The surface this binder covers is a largely helical face of a CdiI immunity protein domain-containing protein from Desulfurobacteriaceae, where aromatic side chains lie among acidic ones. All structures here are models, and every effect on binding is computed rather than measured.

Target sequence: MDYEKEKLFEEKFPFFFSLLGAFAYGVEEGKSDWDIVREEVTDCESARKLLAEIEEFLSNNPAQFEHTISDVANYYFDDTNAFLRWIEQIKRYVETVKRQLCGG

Starting minibinder: QEEEEKKKIIKIIITIIKKIEDILLTIAKAIEERLLKKAEEQGIEEAESLGRNRRRYFSQLTGPAAQILYIIYRILDHIIIILRKIRLKLAIQ

Here is the predicted structure of the unmutated complex.
Amino acid sequence: MDYEKEKLFEEKFPFFFSLLGAFAYGVEEGKSDWDIVREEVTDCESARKLLAEIEEFLSNNPAQFEHTISDVANYYFDDTNAFLRWIEQIKRYVETVKRQLCGG
Amino acid sequence: QEEEEKKKIIKIIITIIKKIEDILLTIAKAIEERLLKKAEEQGIEEAESLGRNRRRYFSQLTGPAAQILYIIYRILDHIIIILRKIRLKLAIQ
Repeated sequence: MDYEKEKLFEEKFPFFFSLLGAFAYGVEEGKSDWDIVREEVTDCESARKLLAEIEEFLSNNPAQFEHTISDVANYYFDDTNAFLRWIEQIKRYVETVKRQLCGG
Repeated sequence: QEEEEKKKIIKIIITIIKKIEDILLTIAKAIEERLLKKAEEQGIEEAESLGRNRRRYFSQLTGPAAQILYIIYRILDHIIIILRKIRLKLAIQ
């Protein structure tokens, strides 16, 4: 467990970090990834900041944070490709919620 | 002037909440390390089993100390998540 890397991640990506924390317990309630994103992201400004953070994250060596995200989200990834596919899926859900909240 | 004073108070509240989050996170991480150690002692491995809720194997730990630590760990994690959400909402007004 790398506490320093987790703090660095939160400092760079506070809204993304908060969303990832919500996944840790959403599965115990039987919620899908979509349900968790929809319930966690409730206003346009939060959605806008969150999407910008995910885009920046994906542009800058995202694999370096795979273990950090696995720990925070309480989610096991079979390999790095599975991790990246999951992040892309989350990004798509955030895009959808952003459109709904920001004037869709 | 009233608006500027309100913004100043909100920033103080955000700072206090963040300090509380960091303290609770430090405690939660220490408890998680103890839970990992107890799992190793009991021969209960973090499974290859898969997908979501990878920490659920802690619920298999035996003994009242391990069971109490797991309850506390989950409570702290929920409190930290709630505090983080409040802090971020305050930051965007």

Binder helix 1 lies by the target's N-terminus, a loop and helix 3 meet target residues 70 to 76, and helix 4 runs across the target's Tyr25, Gly21 and Phe15. Each candidate makes replacements in the binder's parent sequence, the best so far, and is compared with it.

We begin with Glu48→Ser/Asn53→Thr/Ile92→Gln. Glu48 grazes target Tyr76, Asn53 hydrogen-bonds to target Asn74, and Ile92 rests against the target's Phe15, Glu45, Ser46 and Lys49. Predicted binding is much weaker, and no reliable pose emerges. Losing Asn53's amide or putting a polar group against Phe15 could be responsible.

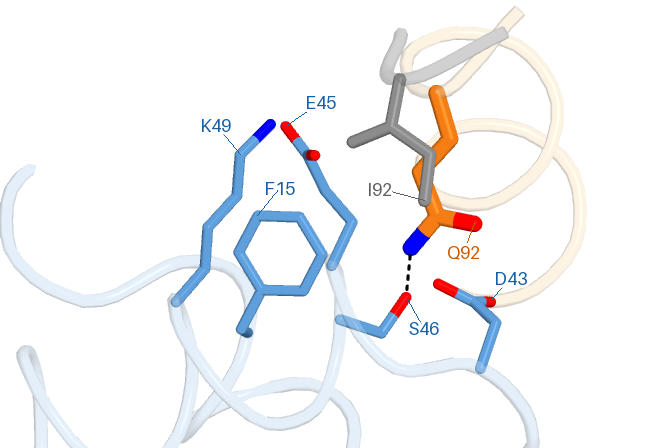
Ile92→Gln by target Phe15, Glu45 and Lys49, with the old side chain gray, the new one orange and target residues blue. The close-ups each come from a single predicted structure, whose polar contacts are dashed; the text counts only contacts that most of the models share.

In Lys18→Arg/Glu21→Tyr/Glu48→Met, Lys18 forms a salt bridge with target Glu10, Glu21 sits near that same acid, and Glu48 is peripheral. The set is predicted to destabilize the complex, leaving its geometry uncertain. The old contacts do not explain this, since position 18 stays positive and a repulsion is removed.

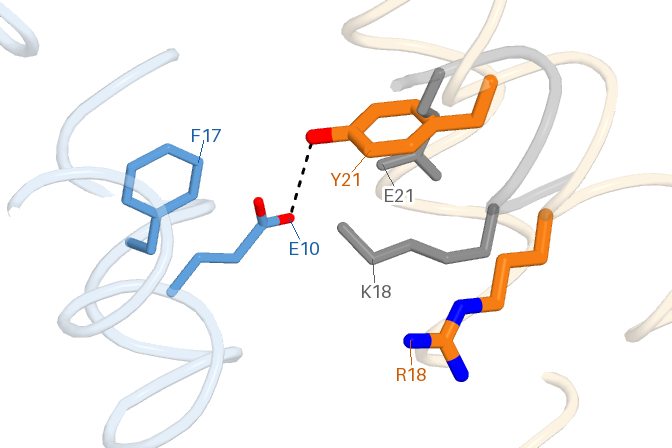
Glu21→Tyr and Lys18→Arg near target Glu10 and Phe17.

Asp22→Trp/Asn53→Ile/Arg84→Met alters a faint contact with target Tyr3, the hydrogen bonds to target Asn74, and packing against target Phe17 and Ser18, respectively. It is predicted to be very damaging, with no dependable placement. Isoleucine cannot make asparagine's side-chain hydrogen bond, one possible cause.

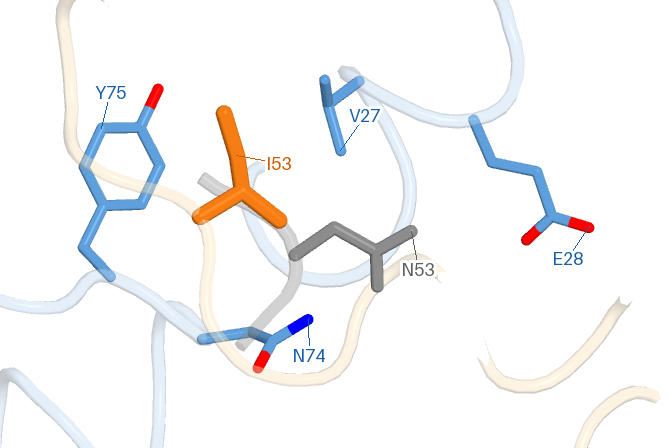
Asn53→Ile among target Val27, Glu28, Asn74 and Tyr75.

Next comes Leu50→Met/Asp77→Glu/Arg87→Leu. Only Arg87 has a steady partner, target Glu10, with which it forms a salt bridge. Predicted binding is far weaker and the pose unresolved, plausibly because leucine leaves that acid without this countercharge.

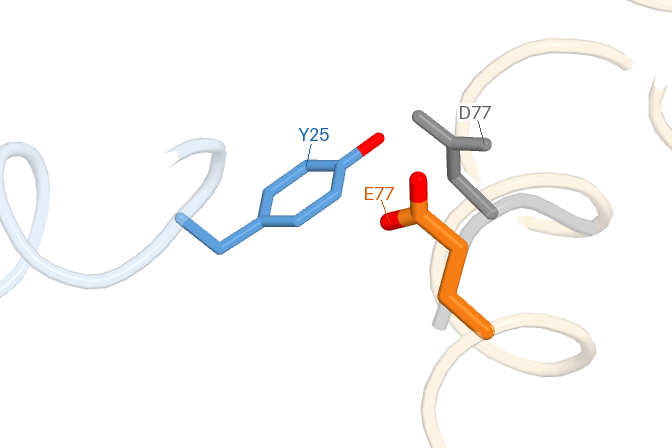
Asp77→Glu near target Tyr25, overlaid on the parent's pose.

Lys18→Met/Arg54→Ile/Asp77→Leu involves Lys18's bridge to target Glu10 and the noncontacting Asp77. Arg54 bridges to target Asp71, hydrogen-bonds to target Ser70 and Asn74, and lies against target Tyr75 and Tyr76. The complex is predicted to be strongly destabilized, with no settled arrangement. Removing two positive charges that face acids probably contributes.

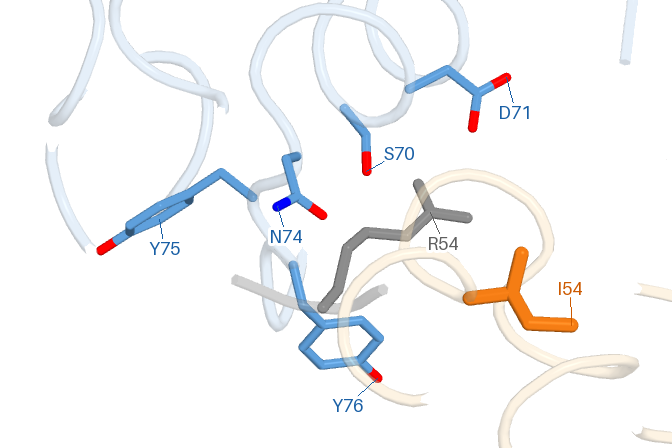
Arg54→Ile overlaid on the parent's pose, by target Ser70, Asp71 and Asn74.

Arg54→Val/Arg55→Gln changes that same arginine and its neighbor, which hydrogen-bonds to target Asn74 and the backbone of target Asp71. The pair is predicted to be highly damaging, and the binder finds no clear position. Valine likely lacks the reach and polarity for Arg54's network.

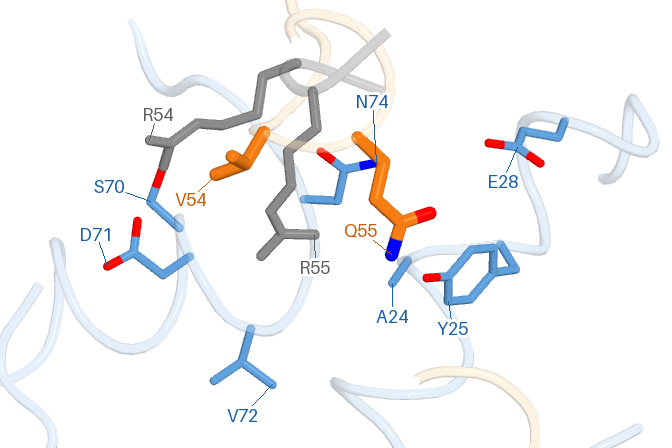
Arg54→Val/Arg55→Gln overlaid on the parent's pose, near target Tyr25, Asp71 and Asn74.

Consider Leu25→Glu/Lys29→Arg in helix 1. Both old residues touch target Tyr3, and Lys29 also meets target Met1 and bridges to target Glu6. This pair is predicted to be advantageous and becomes the parent sequence. Arg29 stays against Tyr3, while Glu25 approaches the like-charged target Glu10.

The binder also shifts. Its Arg55 gains a hydrogen bond to target Tyr25, and its Arg74 packs against that ring. Its loop gives up backbone hydrogen bonds to target Asn74 and Tyr76 and a salt bridge to target Asp33. The benefit may come from this repositioning, since the local contacts hardly explain it.

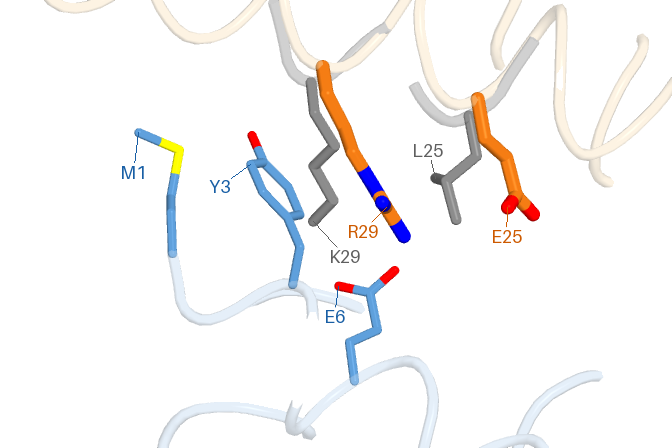
Leu25→Glu/Lys29→Arg beside target Met1, Tyr3 and Glu6.

Arg55→Leu/Arg56→Glu/His78→Lys follows. Arg55 now lies against target Tyr25 and Asn74, hydrogen-bonding to the former; Arg56 has no steady partner, and His78 touches Tyr25. Predicted binding is stronger, and all three replacements enter the parent sequence.

Leu55 keeps both packing partners without the hydrogen bond, Glu56 brushes Asn74, and Lys78 remains against Tyr25. Binder Phe58 now reaches target Met1, and binder Glu25 pairs with target Lys7, although binder Lys18 also nears that positive charge. Leucine may suit the tyrosine ring by covering it without burying a charge, but the credit belongs to the whole set.

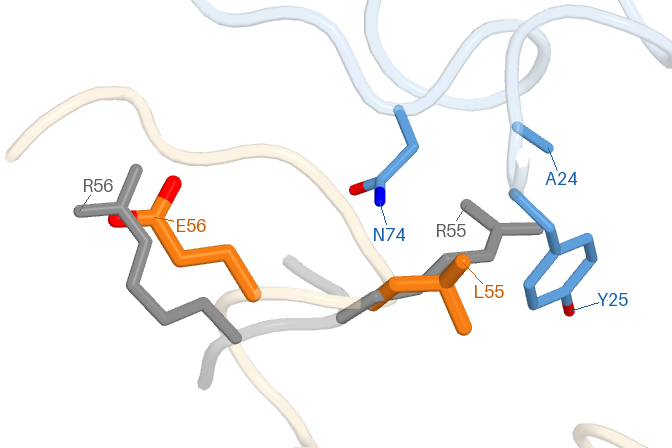
Arg55→Leu/Arg56→Glu near target Ala24, Tyr25 and Asn74, with the old binder overlaid on the new pose.

In Thr15→Lys/Ile81→Lys/Ile92→Leu, Thr15 has no regular contact, Ile81 covers target Gly21 and Tyr25, and Ile92 occupies the site by target Phe15. Predicted binding is much weaker. Lys15 finds no partner, Lys81 only skims its surroundings, and Leu92 retains just Phe15. A charge on the nonpolar patch at Gly21 is a likely cost.

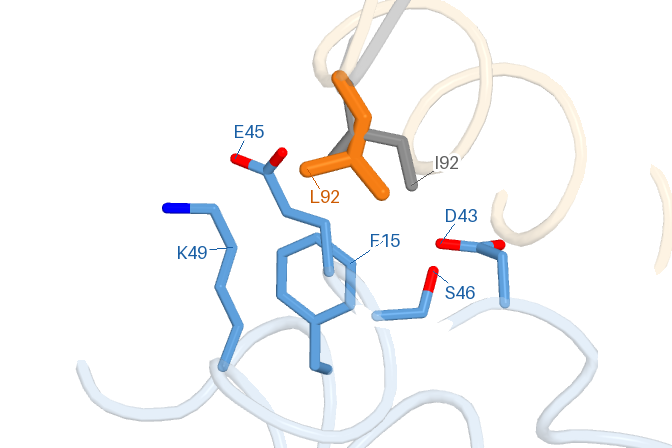
Ile92→Leu by target Phe15, Glu45, Ser46 and Lys49.

Now take Arg54→Leu/Asp77→Ser/Lys78→Arg. In the current pose, Arg54 bridges to target Glu6 and contacts target Met1 and Asp71. Asp77 hydrogen-bonds to target Tyr25, which Lys78 also touches. The combination is predicted to destabilize the complex severely, giving no trustworthy pose. Both the salt bridge and the bond to Tyr25 are at risk.

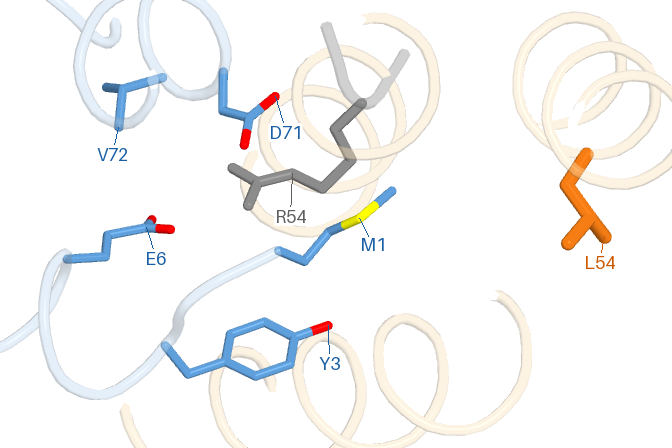
Arg54→Leu overlaid on the parent's pose, among target Met1, Glu6 and Asp71.

Glu32→Leu/Leu88→Ala/Lys89→Glu touches three sites: Glu32 hydrogen-bonds to target Tyr3, Leu88 covers target Pro14 and Phe15, and Lys89 hydrogen-bonds to target Thr42. It is predicted to be very damaging, with an indeterminate pose. Alanine probably covers too little, and Glu89 brings negative charge toward an acidic stretch.

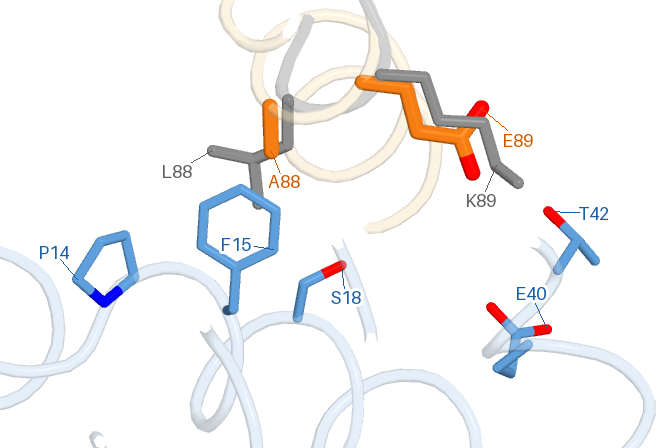
Leu88→Ala/Lys89→Glu overlaid on the parent's pose, near target Pro14, Phe15 and Thr42.

Ala28→Lys/Ile92→Leu pairs a noncontacting position with the isoleucine beside target Phe15. The pair is predicted to be tolerated, with essentially no change, and the parent is retained. Lys28 makes no steady contact, and Leu92 keeps all of isoleucine's partners, as their similar size would suggest. Binder Glu25 loses both its attraction to target Lys7 and its repulsion from target Glu10.

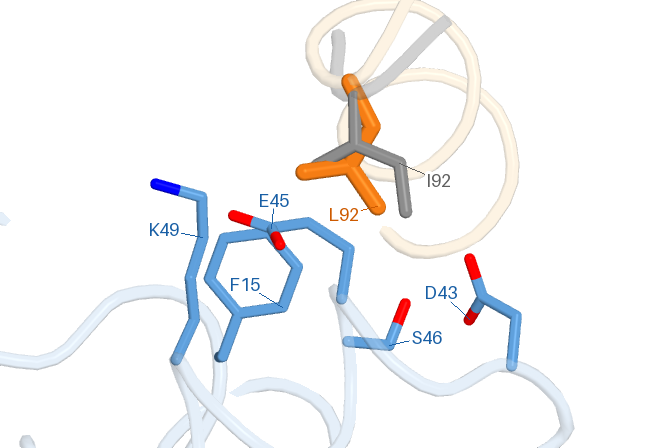
Ile92→Leu with target Phe15, Asp43 and Lys49.

With Arg54→Ile/Leu55→Trp/Leu88→Gln, the contacts in question are Arg54's bridge to target Glu6, Leu55's packing against target Tyr25 and Asn74, and Leu88's against target Pro14 and Phe15. Predicted binding is far weaker, and no convincing complex forms. Lost charge, added bulk and polarity at a nonpolar site are all possible reasons.

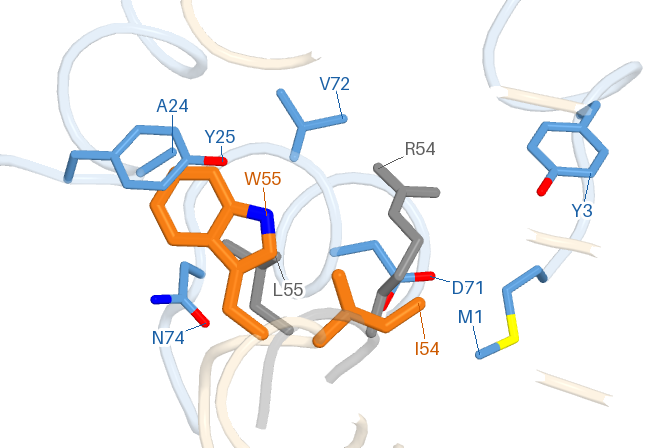
Arg54→Ile/Leu55→Trp overlaid on the parent's pose, near target Tyr25, Asp71 and Asn74.

Ile81→Lys/Ile92→Leu changes the isoleucines over target Gly21 and Phe15, respectively. The complex is predicted to be greatly destabilized. Leu92 keeps its contacts, while Lys81 leaves target Tyr25, touches target Gly21 and Ala24, and hydrogen-bonds to target Val72's backbone. Since Leu92 was tolerated alongside Lys28, Lys81 is the likely culprit: a hydrogen bond may not repay the cost of burying its charge.

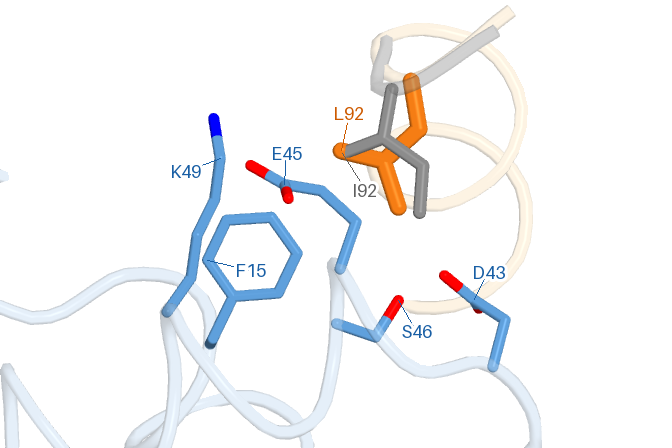
Ile92→Leu next to target Phe15, Glu45 and Ser46.

In Leu50→Phe/Gly51→Val/Lys89→Gln, the first two residues only graze target Tyr76, and Lys89 bonds to target Thr42. This candidate is predicted to be highly damaging and cannot be placed reliably. Valine may restrict a loop that needs glycine's flexibility, or the lost lysine charge may matter.

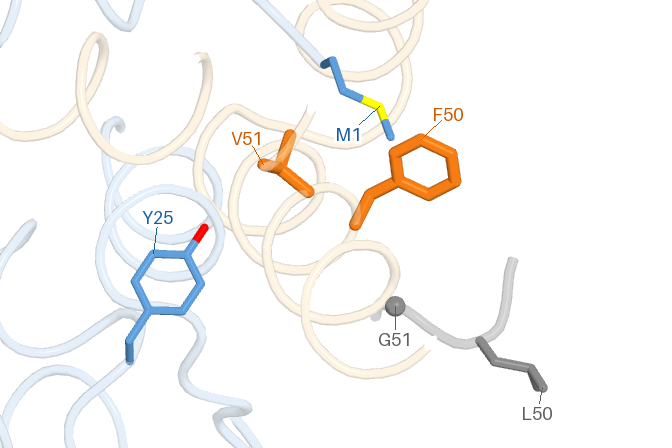
Leu50→Phe/Gly51→Val overlaid on the parent's pose, with target Met1 and Tyr25.

Glu21→Gln/Arg54→Lys/Phe58→His concerns an acid near target Glu10, the arginine linking target Glu6 and Asp71, and a ring against target Met1. Predicted binding is much weaker, with the pose in doubt. Lysine keeps the charge but perhaps not arginine's multiple hydrogen bonds, and histidine offers methionine a more polar surface.

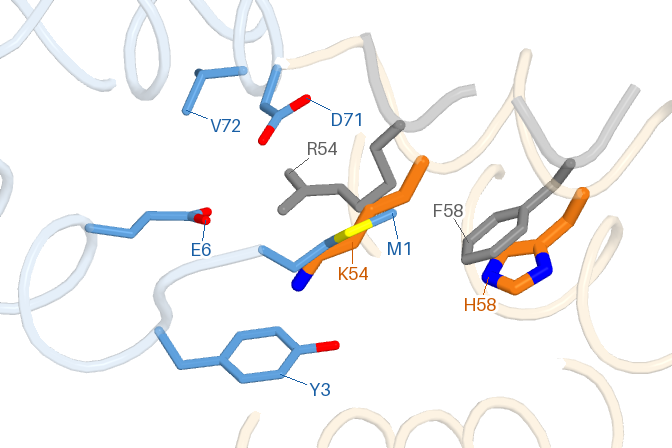
Arg54→Lys/Phe58→His overlaid on the parent's pose, near target Met1, Glu6 and Asp71.

Arg52→Lys/Ile81→Lys alters a glancing contact with target His67 and the packing over target Gly21 and Tyr25. It is predicted to destabilize the complex markedly. Lys52 still grazes His67, whereas Lys81 keeps only Gly21. Again lysine seems a poor substitute for isoleucine against Tyr25.

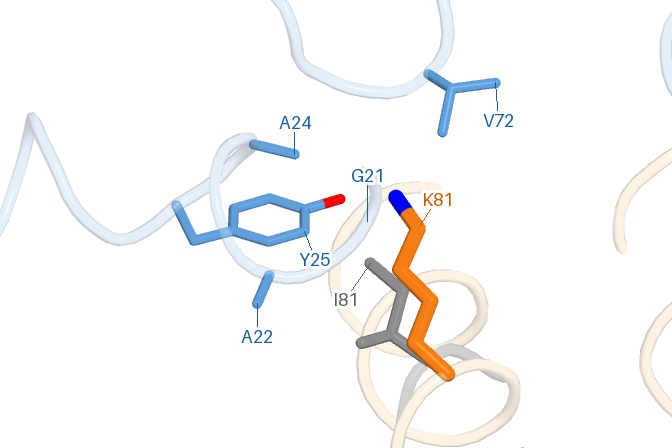
Ile81→Lys among target Gly21, Ala24, Tyr25 and Val72.

In Phe58→Tyr/Ile92→Leu, the old residues lie against target Met1 and the Phe15 site, respectively. Predicted binding is about the same, so the parent stays. Both new side chains keep the old contacts, presumably because one is still aromatic and the other still aliphatic.

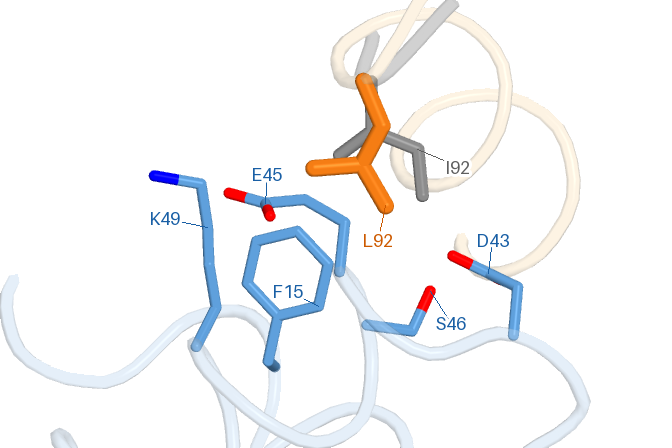
Ile92→Leu alongside target Phe15, Ser46 and Lys49.

Glu25→Pro/Asn53→Ala/Arg74→Asp involves Glu25's bridge to target Lys7, Asn53's hydrogen bond to target Asn74, and Arg74's contacts with target Tyr25 and Glu28. The set is predicted to be severely damaging, and no credible pose results. Proline may disrupt helix 1, alanine lacks the amide, and aspartate would repel Glu28.

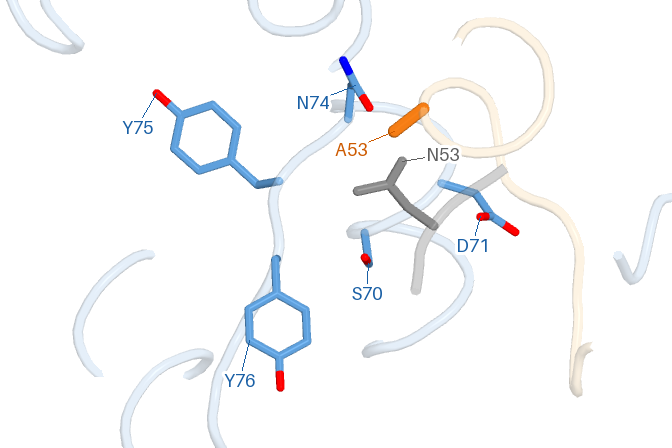
Asn53→Ala overlaid on the parent's pose, near target Asp71, Asn74 and Tyr76.

The best design overall carries Leu25→Glu/Lys29→Arg/Arg55→Leu/Arg56→Glu/His78→Lys. Its interface is confidently modeled, and its predicted binding is far stronger than that of the start.

Final minibinder: QEEEEKKKIIKIIITIIKKIEDILETIARAIEERLLKKAEEQGIEEAESLGRNRLEYFSQLTGPAAQILYIIYRILDKIIIILRKIRLKLAIQ

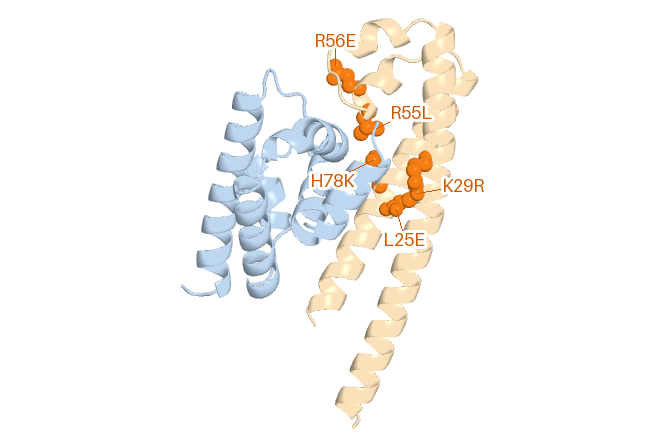
The final complex, with the target pale blue, the binder pale orange and side chains that differ from the start as orange spheres.

For this target, the predictions favor nonpolar cover along binder helix 4: Ile81 over target Gly21 and Tyr25, Leu88 over target Pro14 and Phe15, and isoleucine or leucine at 92. Binder Leu55, Asp77 and Lys78 further surround target Tyr25, while phenylalanine or tyrosine at binder position 58 suits target Met1.

Around this core, they favor positive side chains facing the target's acids: binder Arg54 at Glu6, Arg74 at Glu28, Arg84 and Arg87 at Glu10, and Lys85 at Glu40. Binder Glu32, Asn53 and Lys89 add hydrogen bonds to target Tyr3, Asn74 and Thr42, respectively.

The clearest thing to avoid is lysine at binder position 81. Every candidate replacing binder Asn53, Arg54, Leu88 or Lys89 also has much weaker predicted binding, so these are best kept, although none was changed alone and their individual importance remains an inference.